The site on this thioredoxin from Amphimedon queenslandica poses a problem of shape and polarity. An exposed tryptophan, valines, prolines and glycines lie around the active-site cysteine motif, with charged residues at the edges. A binder has to cover the nonpolar surface without leaving buried polar groups unpaired.

Target: MFITARRDEYDIKDDADFKKRVLENKKPVVVDFHAVWCGPCRDLAPKLSKIVNSRDNKVDLAKVNIDHHQELAVNYGVAAVPTVMLMKDGKMITSFLGLISDKEIEDFVPKE

The starting binder is an antibody Fv, with its heavy chain (HC) and light chain (LC) each numbered sequentially: VH: EVQLQESGPSLVKPSQTLSLTCSVTGDSITSGVWSWIRKFPGNKLEYMGYIDYDGYTYYHPSLKSRISITRDTSKNQHYLQLSSVTTEDTATYYCANKWDLYWGEGTLVTVSA VL: DIVLTQSPATLSVTPGDSVSLSCRASQSIYKYLHWYQQKSHESPRLLIKYANQLASGIPSRFSGSGSGTDFTLSINSVETEDFGMYFCQQSFGPLSTFGGGTKLEIK

Co-folded model of the target and the binder:
């Protein structure tokens, strides 16, 4: 039994990392803006991770801690957490705020 | 079983720095978020701040200029420093786990000339 | 900035009475409210977490209800060991706040 690291899910380290792994990514990227103090964020994270993992590496999950990356959060207009954005070709396509249903998350995350 | 124990001087003079240690057993401090909370005479409680699993801190605005929360992962301890204390800082100080909601036994610190 | 208001400040009862303690929040905190008991010279004892979940080892005579802004701790048939202070804590914001407490005392 092999233990494999997930390549489709990562914590954003800095602005350069966000540019490379989100803005310049050829795949759609689900961006989860979160904070360690945020209860709904803790409930949402495993749901997002599970669904993105089910996409067979066709979608990435990028996690942005807003307390560690305040300028990035401000630049994308993140006023509350959790805020989740679908990024494609360097552009924000759609987003949601707060904890939504499993079906709504499934519909939000691209299958291709 | 997770246990938290506060330690440090019980008497501090005005203008000095209050320094407390929280020793954690039964869990690693790098897997949790750790808080300092104090209870004043008269039973009022104040949440002072926390240190997260990456060492990032978040402080109560009224304390921001005087407070420091740090940790030593090799000793499984986290620390509170509160500078420039006055008699108004006399309180029972508790460390706590933010999400699992355990508290230490508390330690009374009296600030007196 | 999230204010928790507990009422009453003091509740005098006879063992065997059933009581309810109130905690009201200045804004919605959804389910992120917790209840504690603290007796003299003891650490806080978690009773109810996330509005209505009974903490491990807590007698079933304790229960919690509410969501949003209005929360209640209920004690069905108070026992002599239940006398002491009760307070609520919100964990919705980045910094918790606490209620002023309700003292449950023998009548």
């Amino acid at each position: 039994m092999f233990i494999t690291a997930r390549r489709d899910e990562y914590d954003i380290k800095d602005d350069a990392d966000f540019k490379k792994r989100v803005l310049e990514n050829k795949k759609p990227v689900v961006v989860d803006f979160h904070a360690v103090w945020c209860g709904p964020c803790r409930d949402l994270a495993p749901k997002l991770s599970k669904i993105v993992n089910s996409r067979d590496n066709k979608v990435d999950l990028a996690k942005v801690n807003i307390d560690h990356h305040q300028e990035l959060a401000v630049n994308y207009g993140v006023a509350a957490v959790p805020t989740v954005m679908l990024m494609k070709d360097g552009k924000m396509i759609t987003s949601f705020l707060g904890l939504i249903s499993d079906k709504e998350i499934e519909d939000f995350v691209p299958k291709e | 079983e997770v246990q938290l124990q506060e330690s440090g001087p019980s008497l501090v003079k005005p203008s000095q720095t209050l320094s407390l240690t929280c020793s954690v057993t039964g869990d690693s401090i790098t897997s949790g978020v750790w808080s300092w909370i104090r209870k004043f005479p008269g039973n009022k409680l104040e949440y002072m701040g926390y240190i997260d699993y990456d060492g990032y801190t978040y402080y109560h605005p009224s304390l921001k200029s005087r407070i420091s929360i740090t940790r030593d992962t090799s000793k499984n301890q986290h620390y509170l420093q509160l500078s420039s204390v006055t008699t108004e800082d006399t309180a029972t100080y508790y460390c706590a786990n933010k999400w699992d909601l355990y508290w230490g036994e508390g330690t009374l610190v009296t600030v007196s000339a | 900035d999230i204010v928790l208001t507990q009422s009453p400040a003091t509740l005098s009862v006879t063992p065997g009475d059933s009581v309810s303690l109130s905690c009201r929040a200045s804004q919605s905190i959804y389910k992120y409210l917790h209840w504690y008991q603290q007796k003299s010279h003891e650490s806080p004892r978690l009773l109810i977490k996330y509005a209505n979940q009974l903490a491990s080892g807590i007698p079933s005579r304790f229960s919690g209800s509410g969501s949003g802004t209005d929360f209640t701790l209920s004690i069905n048939s108070v026992e002599t060991e239940d006398f002491g202070m009760y307070f609520c804590q919100q964990s919705f914001g980045p910094l918790s706040t606490f209620g002023g407490g309700t003292k449950l005392e023998i009548k």

Residues marked HC or LC are the binder's, and unmarked ones are the target's. All complexes here are computer models, and the outcomes drawn from them are predictions, not measurements. Each trial makes a substitution in the parent, the best design so far.

## Trial 1

HC W99->S scores below the parent. In CDR-H3, the tryptophan lies against W37, C38, G39 and R42 and hydrogen-bonds to the V36 backbone. With serine, no reliable binding mode emerges, probably because so small a side chain cannot span that surface.

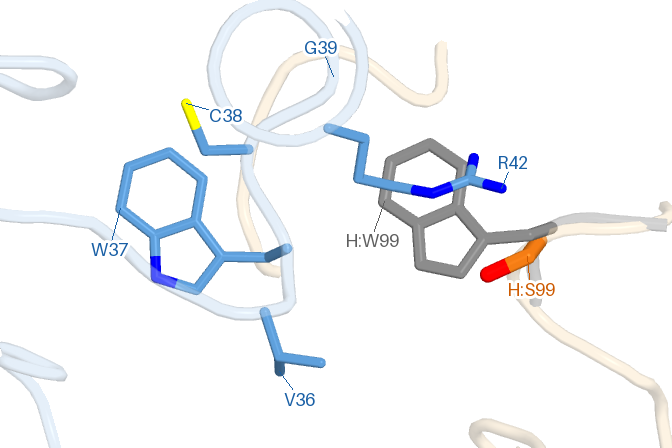
HC W99->S overlaid on the parent's pose near V36, W37 and R42, with the old side chain gray, the new one orange and target residues blue. Each close-up shows one of several predicted models, with close polar atoms joined by dashes; only those that persist from model to model count as bonds in the text.

## Trial 2

LC L95->F ranks better and becomes the parent. Neither side chain at this CDR-L3 position keeps a contact with the target, but HC Y58 now meets W37. Any benefit seems indirect, perhaps through the seating of neighboring loops.

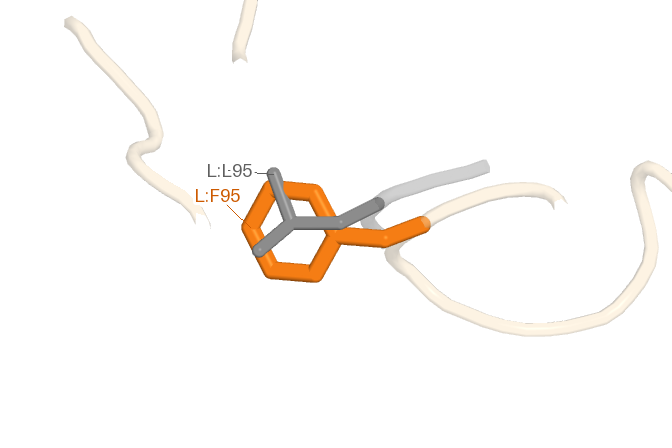
LC L95->F, with no target residue close enough to draw.

## Trial 3

LC Y32->L ranks far worse. This CDR-L1 tyrosine covers G39 and P40 and hydrogen-bonds to D43, whereas the leucine variant cannot be placed with confidence. Leucine lacks both the flat ring and the hydroxyl, and either loss could matter.

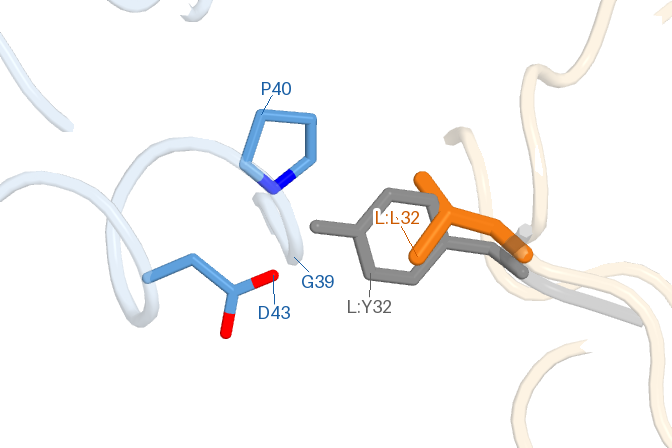
LC Y32->L overlaid on the parent's pose beside G39, P40 and D43.

## Trial 4

HC D54->E scores about level with the parent, which stays. Both acids rest against H68 from CDR-H2, so the extra methylene appears to add nothing.

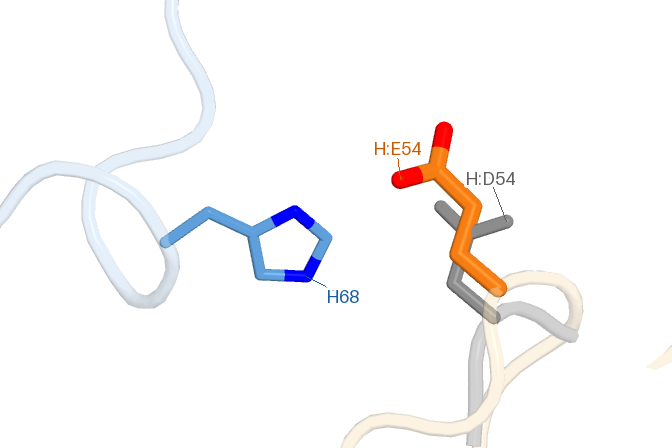
HC D54->E beside H68.

## Trial 5

With LC Y32->F, the modelled interaction gets weaker. The ring still covers G39 and P40, but the hydrogen bond to D43 is gone, and a new one from HC Y58 to D67 does not compensate. Given the much larger drop with leucine, both ring and hydroxyl seem to contribute.

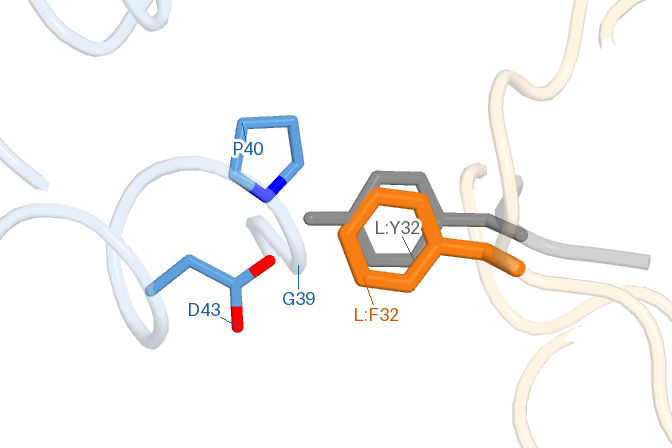
LC Y32->F beside G39, P40 and D43.

## Trial 6

HC Y56->V scores far below the parent. The CDR-H2 tyrosine leans on H68, and with valine the complex becomes uncertain. A branched, nonpolar side chain may suit this spot poorly, though the contacts do not establish the cause.

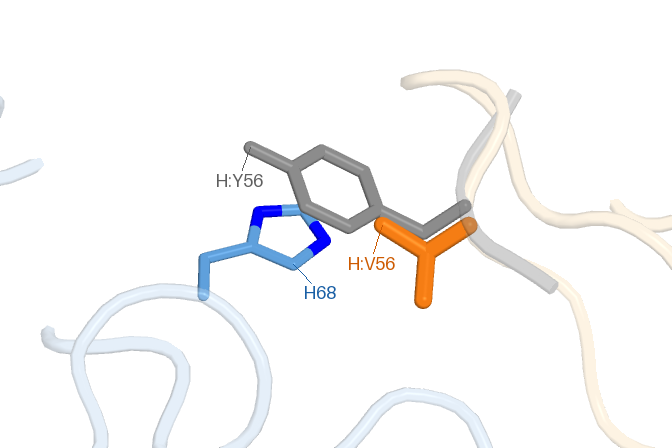
HC Y56->V beside H68.

## Trial 7

HC Y56->D is expected to be a stronger binder and is carried forward. Aspartate makes no lasting target contact, and the pose shifts. HC D52 and HC D54 also leave H68, and HC Y58 leaves W37. In exchange, HC D100 forms a salt bridge with R42, LC Y30 reaches L97, and LC Y32 hydrogen-bonds to the V81 backbone.

The H68 contact is thus dispensable, and its loss alone cannot explain the valine result. The gain plausibly comes from the new pose, which a small charged residue may favor in a way valine does not.

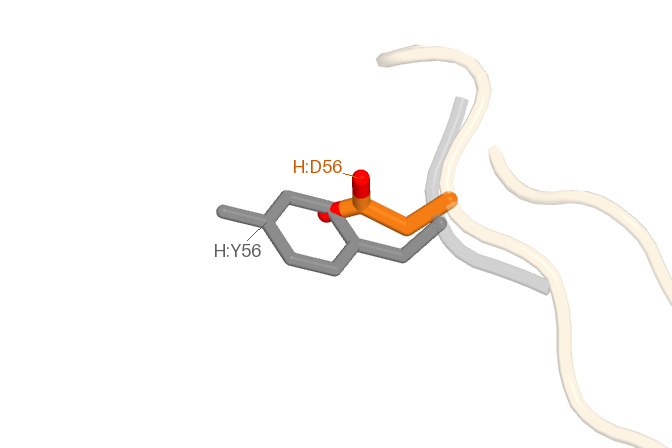
HC Y56->D with the old binder overlaid on the new pose, and no target residue close enough to draw.

## Trial 8

LC F92->S scores above the parent and replaces it. The CDR-L3 phenylalanine sits against A80, while serine only grazes W37. LC Y32 gains packing against P40 and V81, suggesting that removing bulk lets this nearby ring settle onto the target.

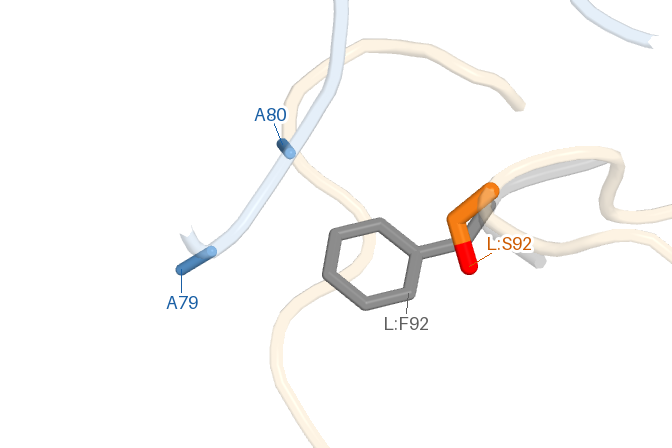
LC F92->S near A79 and A80.

## Trial 9

HC Y58->N ranks better, giving a new parent. In the current pose, neither tyrosine nor asparagine at this CDR-H2 position holds a target contact, so the contacts leave the gain unexplained.

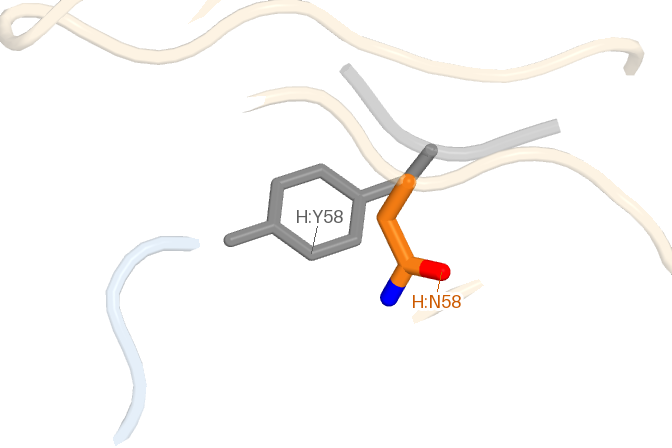
HC Y58->N, with no target residue in drawing range.

## Trial 10

LC Y32->H is expected to be a weaker binder. Histidine keeps the hydrogen bond to the V81 backbone but loses the packing against P40 and V81, although HC D52 moves closer to V36. The smaller, more polar ring probably covers this nonpolar patch less well.

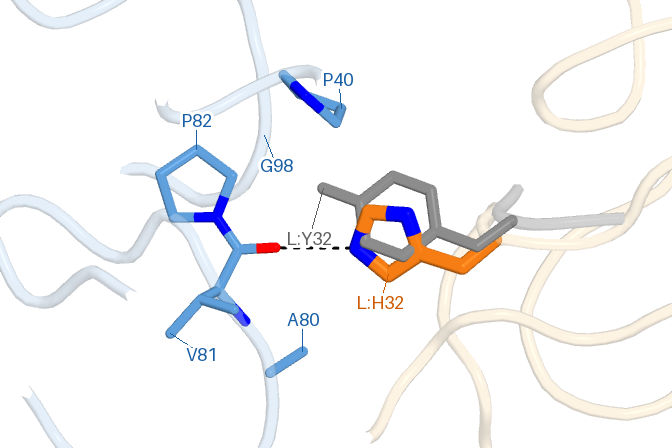
LC Y32->H near P40, V81 and P82.

## Trial 11

HC D54->N leaves the ranking essentially unchanged, and the parent stays. Neither residue engages the target in this pose, which fits an indifference to the charge here.

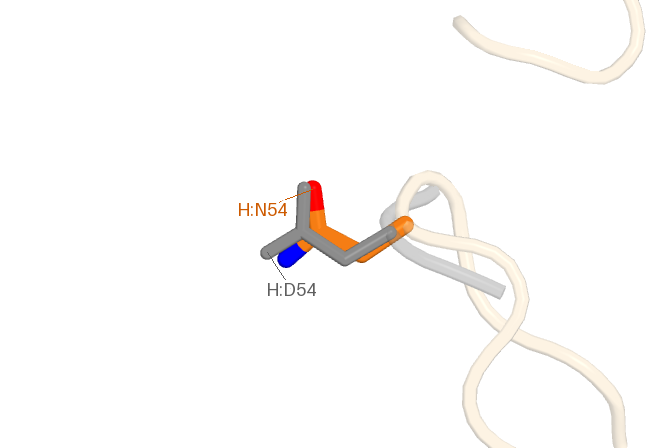
HC D54->N, with no target residue near enough to show.

## Trial 12

HC K98->M scores much like the parent and is not adopted. Both side chains lie along W37 from CDR-H3. The long aliphatic stretch they share probably matters more than lysine's charge.

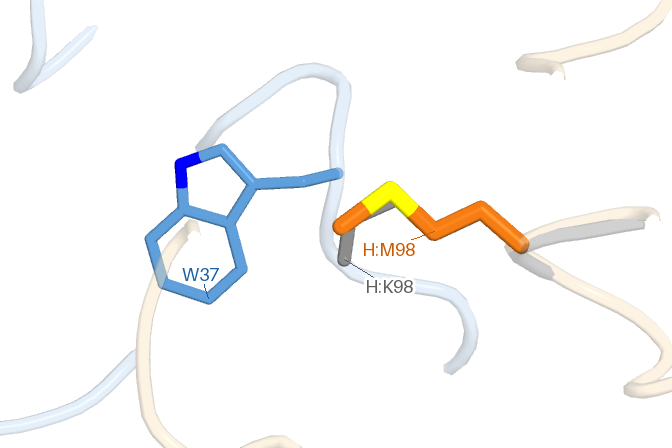
HC K98->M beside W37.

## Trial 13

For HC Y50->Q, the modelled interaction gets far weaker. The CDR-H2 tyrosine presses against V36 and W37, while glutamine only brushes W37, and closer contact between HC D52 and V36 does not make up for it. A flexible amide seems a poor stand-in for a broad ring on this hydrophobic surface.

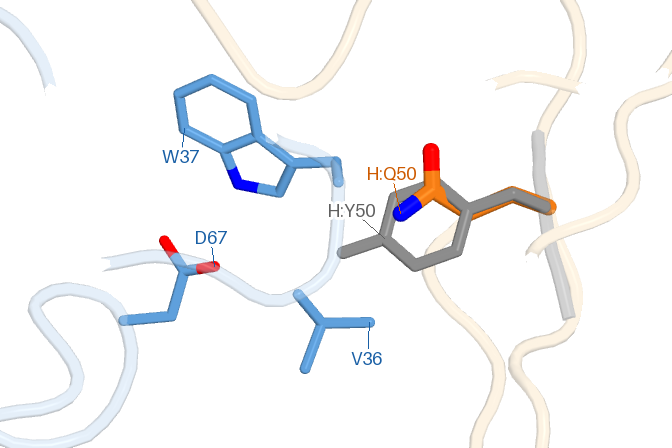
HC Y50->Q near V36, W37 and D67.

## Trial 14

HC D52->H ranks far worse. The CDR-H2 aspartate only skims V36, yet histidine leaves the model without a dependable pose. With so little contact to lose, crowding by the larger ring is a plausible cause.

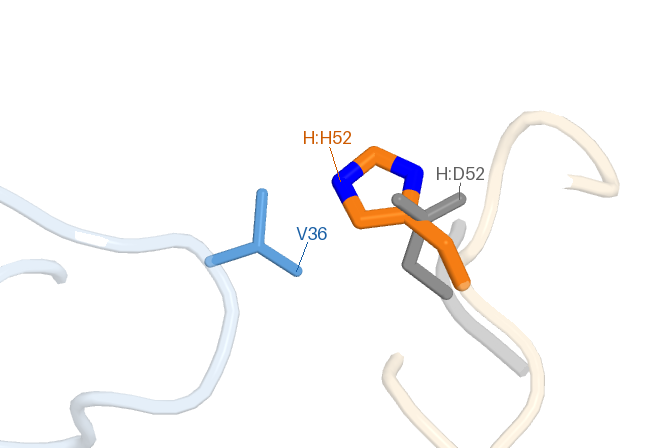
HC D52->H beside V36.

## Trial 15

HC V33->T scores far below the parent. The CDR-H1 valine touches V36 lightly, and the threonine variant has no well-defined placement. The two are nearly the same shape, which points to the cost of a hydroxyl in nonpolar surroundings.

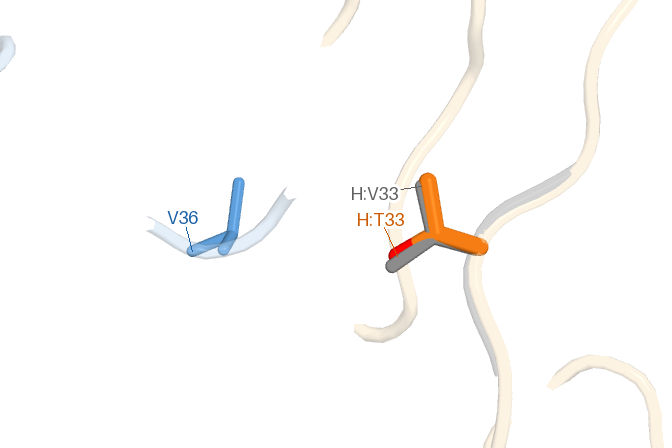
HC V33->T overlaid on the parent's pose beside V36.

## Trial 16

HC V33->F is expected to be a far weaker binder. Valine's slight contact with V36 again gives way to an uncertain complex. Phenylalanine is nonpolar but much larger, so this position appears to restrict size as well as polarity.

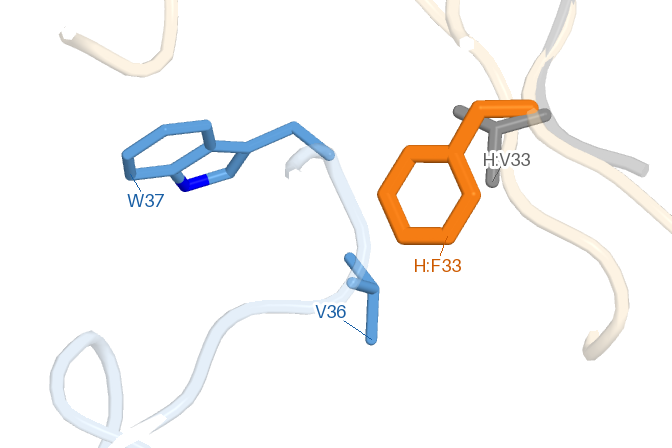
HC V33->F overlaid on the parent's pose near V36 and W37.

## Trial 17

HC D52->G ranks about even with the parent, which is retained. Like aspartate, glycine makes only marginal contact with V36, while HC V33 sits more closely against that residue. The carboxylate seems unnecessary, consistent with bulk being the trouble with histidine.

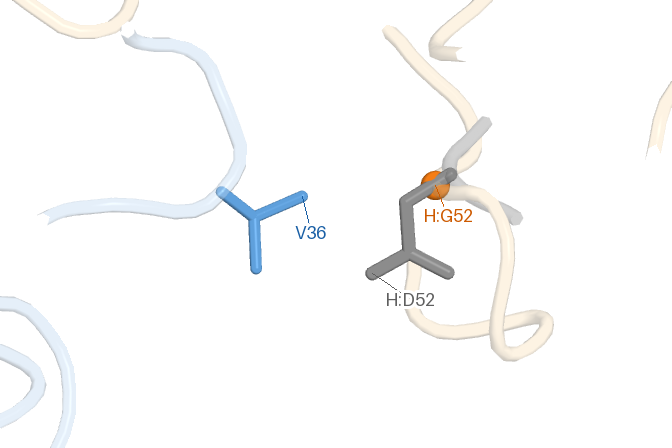
HC D52->G beside V36.

## The final design

The best design is the one from trial 9, carrying HC Y56->D, HC Y58->N, LC F92->S and LC L95->F. It ranks far better than the start, and its interface is predicted with confidence. None of the new side chains makes a substantial target contact, so their benefit is probably indirect.

Final sequence: VH: EVQLQESGPSLVKPSQTLSLTCSVTGDSITSGVWSWIRKFPGNKLEYMGYIDYDGDTNYHPSLKSRISITRDTSKNQHYLQLSSVTTEDTATYYCANKWDLYWGEGTLVTVSA VL: DIVLTQSPATLSVTPGDSVSLSCRASQSIYKYLHWYQQKSHESPRLLIKYANQLASGIPSRFSGSGSGTDFTLSINSVETEDFGMYFCQQSSGPFSTFGGGTKLEIK

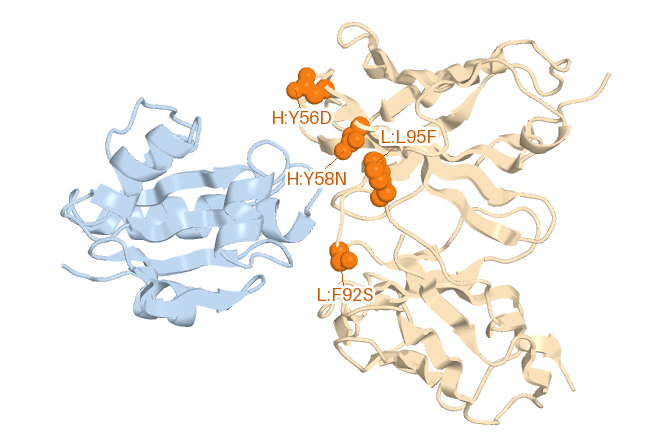
The whole final complex, with the target pale blue, the binder pale orange and side chains that differ from the start as orange spheres.

## What the target wants

The predictions favor broad aromatic side chains around the active-site motif. HC Y50 covers V36 and W37, while HC W99 lies across G39 and R42 and hydrogen-bonds to the V36 backbone. LC Y32 combines packing against P40 and V81 with a hydrogen bond to the V81 backbone. Every replacement tried at these positions ranks worse.

Beside them, W37 is met by a long side chain at HC 98, either lysine or methionine, and by LC P94. The final model also places HC Y53 on V36, LC Y50 on P40, LC Y30 against L97 and its backbone, and HC D100 in a salt bridge with R42, though none of these last four is tested by substitution.

Near V36, the models favor a small nonpolar residue at HC 33 and little bulk at HC 52. At the margins they prefer aspartate at HC 56, asparagine at HC 58, serine at LC 92 and phenylalanine at LC 95, while HC 54 tolerates an acid or an amide. They argue against trimming the central aromatics, crowding V36, adding polarity at HC 33, placing valine at HC 56, or preserving the H68 contact for its own sake.